Mutating a minibinder against ZapC

The target was the cell division protein ZapC from Celerinatantimonas.

Target sequence: MLLHPNKNWHWLFDSKLQRMTLLLGEQMQFVSELEGRKMSSAASQAGEFTCEQTQDYLYLLEVLEGIDWPDPIKVQTALNALTMKYYHKPMMPQSWFFVQGSEMQPCQFGELIQLKTQKSLAWFMVVEAEPTSALCMYLDKELWLSDAKSMSQFDVIKVMRDRIIEPESVKQYARAV

Starting binder sequence: MKIKIEEYKYYTQLMYLDEETGEWRTIIIFIKDPDDPNAYEVYIAGEDEDDVVKFKMSREEAEKLIELLKKL

The two are predicted to dock like this:
Amino acid sequence: MLLHPNKNWHWLFDSKLQRMTLLLGEQMQFVSELEGRKMSSAASQAGEFTCEQTQDYLYLLEVLEGIDWPDPIKVQTALNALTMKYYHKPMMPQSWFFVQGSEMQPCQFGELIQLKTQKSLAWFMVVEAEPTSALCMYLDKELWLSDAKSMSQFDVIKVMRDRIIEPESVKQYARAV
Amino acid sequence: MKIKIEEYKYYTQLMYLDEETGEWRTIIIFIKDPDDPNAYEVYIAGEDEDDVVKFKMSREEAEKLIELLKKL
């Protein structure tokens, strides 16, 4: 069952977990993958789940509708994407992990894209789009960026848009997962 | 310490070679705003690779920075 926002949804940093959380009411909470040390200053003013955040959340659920995932995973994906969009601190672009294409690719919030390492194509969701870069959230279980560095599910990385693979690949991910 | 400059259509970066990992890492990157030829978005690496200082710099400010660096 997909969760629907209501007036009781409330952001709260949990100092014991060192994680941004979203209180859902009725003693339920969502624990995000956003660690305290990676939070922006905007997180200190986090509170009510806003109308803008509701619009973004519902849009992300619509994007994820075509993927054959359990509803809880779709909710976790959407809520982690929102958490990263609104409360992640600025990141250095780390494009050197990914193969560079010939052109800057367009992208927008919520779009499913691929980045290519030396060994694999990997699926991400765009959680923040800037004119020349994108903050991208990893969607699968584990991606090795190098011999020494990996990404887990919902980790974010910022890249220049010339690393984004052309859009035809998006149709394959939605079908194959 | 090995360093290099990489230039691309929309950005230029100064990098160093991390000898422990063999990976090139960004020290500073200047990103052109495609909609404003007088603006750059600048990122400077902090102590943690996820820690950065991000700010905008005008072309005039960048020219002044060049003047400063030439005096070093």

Every structure and every effect on binding described here was computed rather than measured.

The first mutant, I29R, was predicted to be detrimental to binding relative to the template, meaning the best design so far, here the starting binder. I29, in the binder's third strand, had only grazed the target's M92, P93 and M160. With arginine, no reliable bound structure emerged. Those three neighbors are nonpolar and were probably a poor home for a charge.

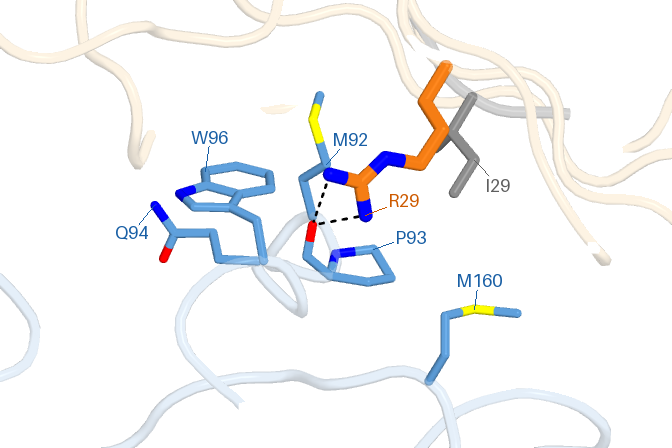
I29R beside target M92, P93, Q94, W96 and M160, with the old side chain gray, the new one orange and target residues blue. Dashes in these pictures mark polar contacts in a single prediction; the text counts only contacts that most of the models share.

For I29Y, the modelled interface was far better than the template's. Where isoleucine had made glancing contact, tyrosine rested against the target's M92, P93 and M160 and hydrogen bonded to S95 and the backbone of P93. Its ring apparently covered the nonpolar patch while its hydroxyl reached polar partners. Elsewhere, binder Y11 gained a hydrogen bond to target Q100 and binder A45 settled against M92, although binder M15 and Y43 lost contact with W96 and M91, respectively. This mutant became the template.

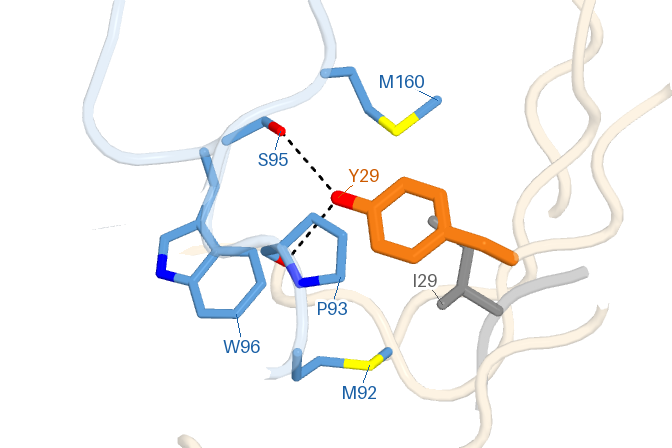
I29Y with target M92, P93, S95, W96 and M160.

The mutant E23M+I44V gave about the same predicted affinity as the template. In the binder's third strand, methionine lay against the target's F97 and S146, which glutamate had only brushed. In the fourth, position 44 stayed at the fringe of target M92. Binder Y43 lost its packing with target K158. The added contact brought no net benefit, and neither mutation was kept.

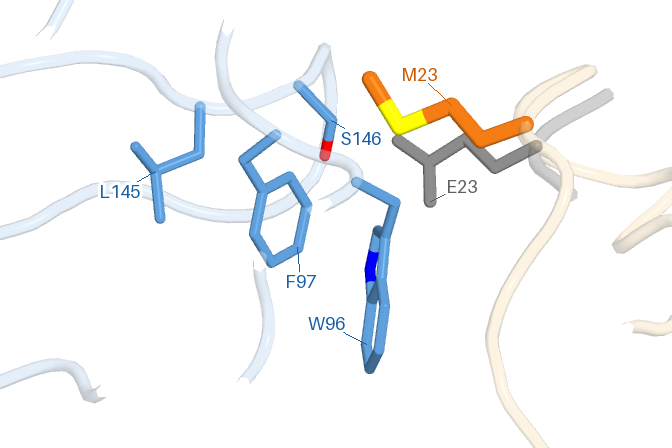
E23M with target W96, F97, L145 and S146.

The binder with Y8R+R25Y was expected to bind far less tightly than the template. Y8, in a binder loop, had both leaned on and hydrogen bonded to target Q100, while R25, in the third strand, had lain against target W96. The mutant could not be placed on the target with confidence. Either mutation might have disrupted a useful contact, so the loss could not be assigned to one.

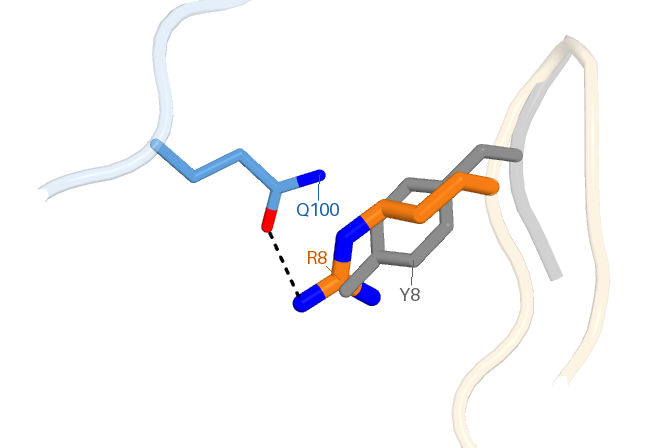
Y8R with target Q100.

T26A, when placed in the template, shifted predicted binding unfavorably. Threonine, in the binder's third strand, had touched both M92 and W96 of the target, whereas alanine reached only W96. The side chain had probably become too small to span the two hydrophobic residues, and T26 was retained.

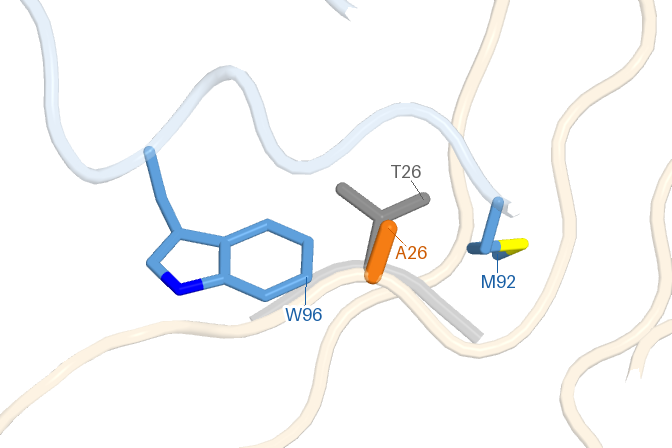
T26A with target M92 and W96.

Following T26L+Y29V, the binder was predicted to bind much more weakly. No dependable pose was found to replace the contacts of binder T26 with target M92 and W96, or those of binder Y29 with M92, P93, S95 and M160. Valine lacks tyrosine's reach and hydroxyl, a plausible cause, but leucine may also have crowded position 26.

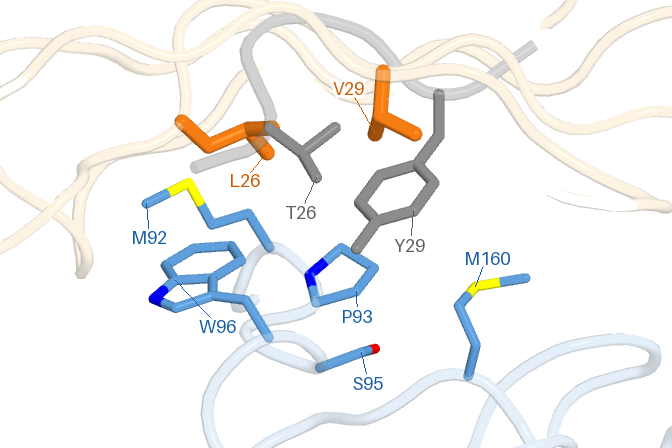
Y29V and T26L with target M92, P93, S95, W96 and M160.

E49G was likely, by prediction, to be detrimental to binding relative to the template. E49, in a binder loop, had formed a salt bridge with target K149. Glycine made only faint contact with target Q94, and binder Y43 no longer rested on K158. Removing the side chain without providing a substantial new contact may have been the cost, or glycine may have loosened the loop.

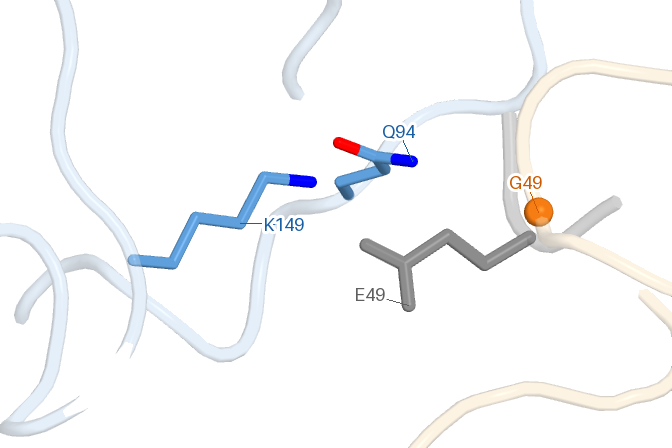
E49G with target Q94 and K149.

With Y10E+I44V, the computed interface was better than the template's. Glutamate, in a binder loop, lay against target M104 as tyrosine had, and position 44 still only skimmed M92. Binder D50 gained a salt bridge to target K89, while binder Y43 lost its contacts with M92 and K158. These changes did not readily explain the improvement. I44V had already appeared in a neutral mutant, which hinted at Y10E, but neither was tested alone. Both entered the template.

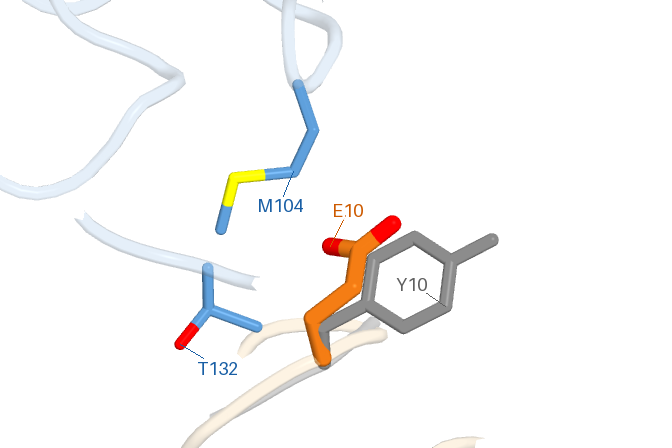
Y10E with target M104 and T132.

The mutant K54I+L69S produced a gain in predicted affinity. K54, in the binder's fifth strand, had held its positive charge close to that of target K158. Isoleucine removed this pairing and lightly touched target P90. Position 69, in the binder's helix, had no lasting contact with the target before or after, and the salt bridge from binder D50 to K89 disappeared. Relief of charge repulsion was a reasonable explanation, although a contribution from L69S could not be excluded. Both were carried forward.

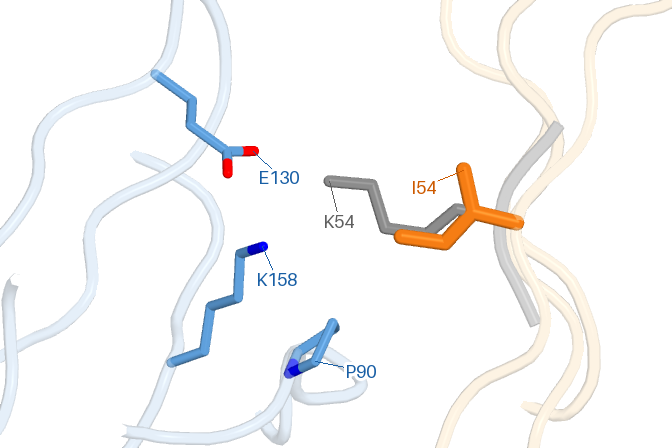
K54I with target P90, E130 and K158.

The binder with Y43M+E49H was expected to bind about as tightly as the template. In the binder's fourth strand, methionine preserved tyrosine's contact with target P93 but not its hydrogen bond to E130. In the loop, histidine gave up the salt bridge to target K149 and lay against W96. Either the two polar interactions mattered little or the new ring contact compensated for them. The template was unchanged.

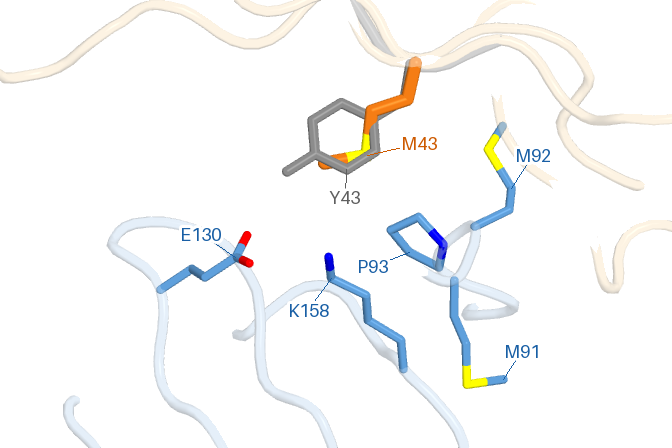
Y43M with target M91, M92, P93, E130 and K158.

Introducing D50H+V52T into the template moved predicted binding in an unfavorable direction. Binder loop residue D50 had rested on target M91 and formed a backbone-to-backbone hydrogen bond with M92, and histidine kept only the M91 contact. V52, in the fifth strand, had covered target P90, M91 and M92, but threonine touched only M92. Binder E10 gained contact with T132 and binder Y43 a hydrogen bond to K158, which apparently did not offset the looser hold on this target loop.

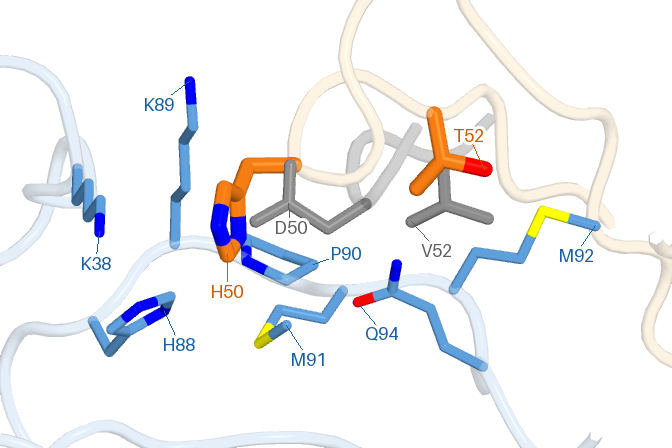
D50H and V52T with target K38, H88, K89, P90, M91, M92 and Q94.

After Y11W+R25F, the binder was predicted to hold the target less tightly. Y11, in the binder's second strand, had hydrogen bonded to target Q100, D162 and R163 while lying against M104, M160 and D162. Tryptophan kept the packing but none of those bonds. Phenylalanine at binder position 25 sat on W96 as arginine had. Binder Y29 also lost its bond to S95, and binder E10 moved from M104 to T132. The missing hydrogen bonds suggested that Y11's hydroxyl mattered, though R25F may have shared responsibility.

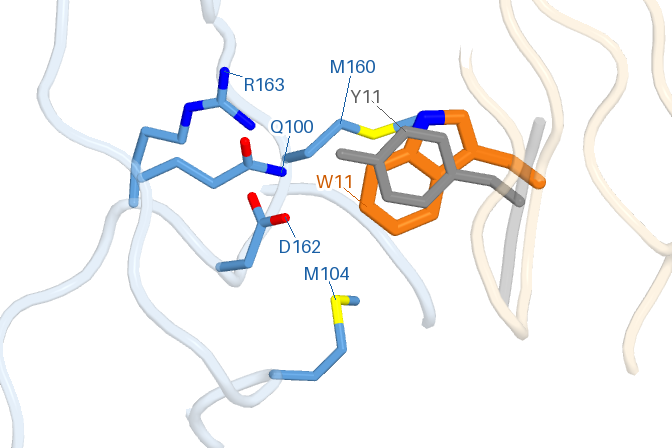
Y11W with target Q100, M104, M160, D162 and R163.

Y29Q+I31M was predicted to be strongly detrimental relative to the template. Along the binder's third strand, Y29 had covered target M92, P93 and M160, and I31 had sat against T132 and M160. The mutant had no trustworthy bound structure. Glutamine can form hydrogen bonds but lacks a broad ring, and methionine is more flexible than isoleucine, so either could have weakened the fit.

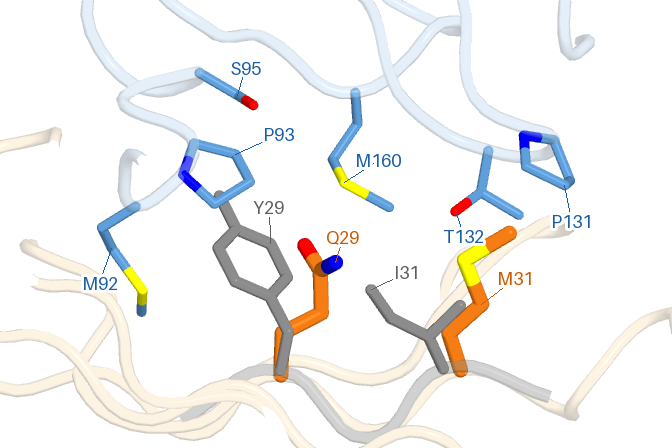
Y29Q and I31M, laid onto the earlier design's pose, with target M92, P93, S95, P131, T132 and M160.

For Y29R+I31L, the predicted interaction was far worse than the template's. The same two binder positions had changed, and again no convincing pose appeared. Arginine at 29 had already fared poorly in the starting binder, presumably because of the nonpolar surroundings. Whether leucine could replace isoleucine against target T132 and M160 therefore remained open.

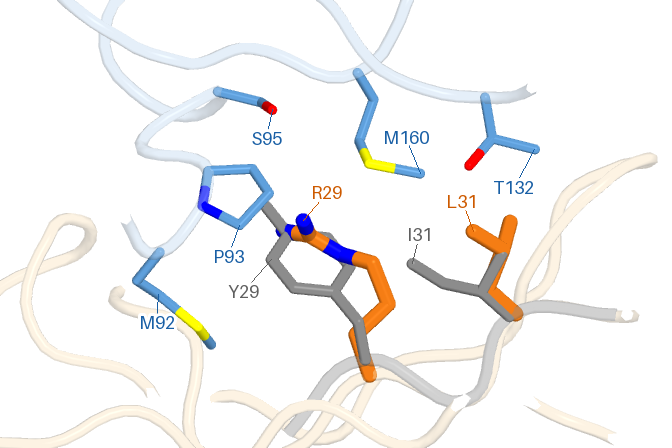
Y29R and I31L, laid onto the earlier design's pose, with target M92, P93, S95, T132 and M160.

The mutant I31Q showed a large loss of predicted affinity. Even with binder Y29 intact, exchanging the isoleucine that had rested on target T132 and M160 left the binding pose uncertain. This single mutation isolated the importance of position 31. A polar amide probably suited the methionine surface poorly, and isoleucine's branched shape may also have steadied the strand.

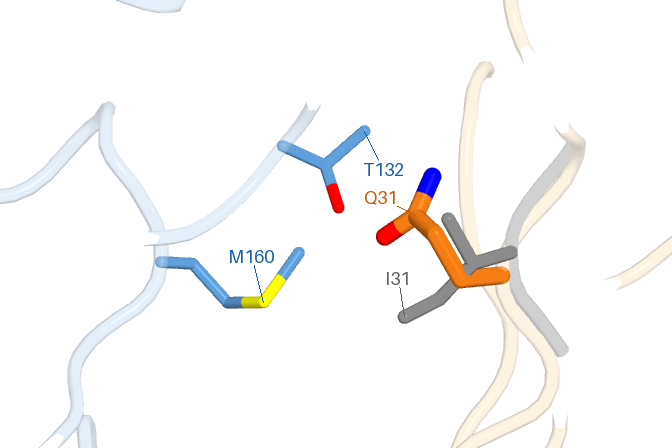
I31Q with target T132 and M160.

The binder carrying R25K was expected to bind about as well as the template. Lysine lay against target W96 just as arginine had, and both offer a long, positively charged side chain that suits an aromatic face. Binder E49 lost its salt bridge to target K149 with no evident penalty, suggesting that this bridge was not essential. R25 was retained.

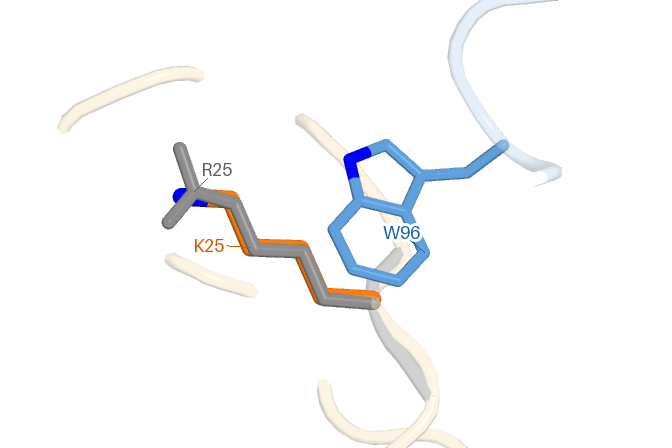
R25K with target W96.

V52T, placed in the template, left predicted binding roughly where it was. Threonine, similar in shape to valine, kept the contacts with target P90, M91 and M92, and binder Y43 gained a hydrogen bond to K158. This tolerance suggested that the earlier loss with D50H+V52T had come from D50H or from the combination. The mutation was not adopted.

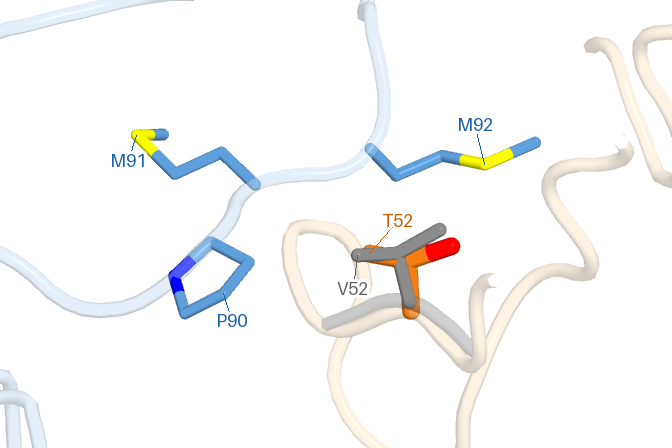
V52T with target P90, M91 and M92.

The best design overall carried Y10E+I29Y+I44V+K54I+L69S. It was predicted to bind far better than the starting binder, and its interface was modelled with confidence.

Final binder sequence: MKIKIEEYKEYTQLMYLDEETGEWRTIIYFIKDPDDPNAYEVYVAGEDEDDVVIFKMSREEAEKLIELSKKL

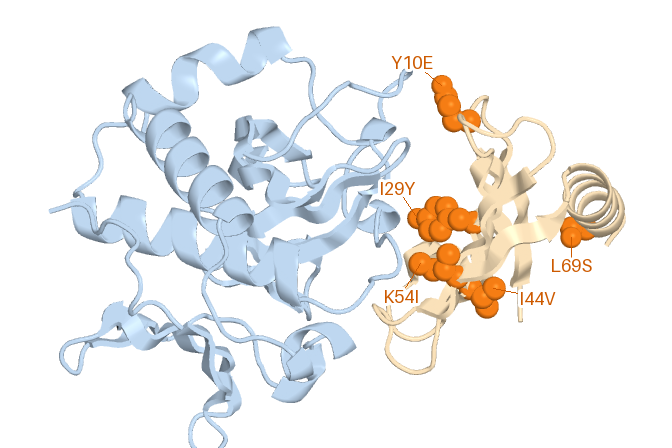
The final complex, with the target pale blue, the binder pale orange and side chains that differ from the start as orange spheres.

Overall, the predictions favored a binder that covered the target's nonpolar patch at M92, P93 and M160 and hydrogen bonded around its edge. Tyrosine at binder position 29 did both, and isoleucine at 31 extended the coverage to target T132. Tyrosine at 11 appeared to play a similar double role, resting on target M104 and M160 while bonding to Q100, D162 and R163. Y8, beside target Q100, also seemed worth keeping, although it was never changed alone.

Near target W96, the predictions favored threonine over alanine at binder position 26 and accepted arginine or lysine at 25. Along the target loop from P90 to M92, they supported aspartate at binder position 50 and a small branched residue, valine or threonine, at 52. An uncharged residue at 54, close to target K158, was part of an improved mutant, as was glutamate at 10.

The clearest things to avoid were arginine at binder position 29, glutamine at 31, alanine at 26 and glycine at 49. Every mutant that gave up Y29 fared far worse in the predictions, and those that replaced both an anchoring tyrosine and R25 with other large residues also lost ground. Salt bridges on the binder's loop came and went with no consistent effect, so the predictions favored securing the central packing and its hydrogen bonds first.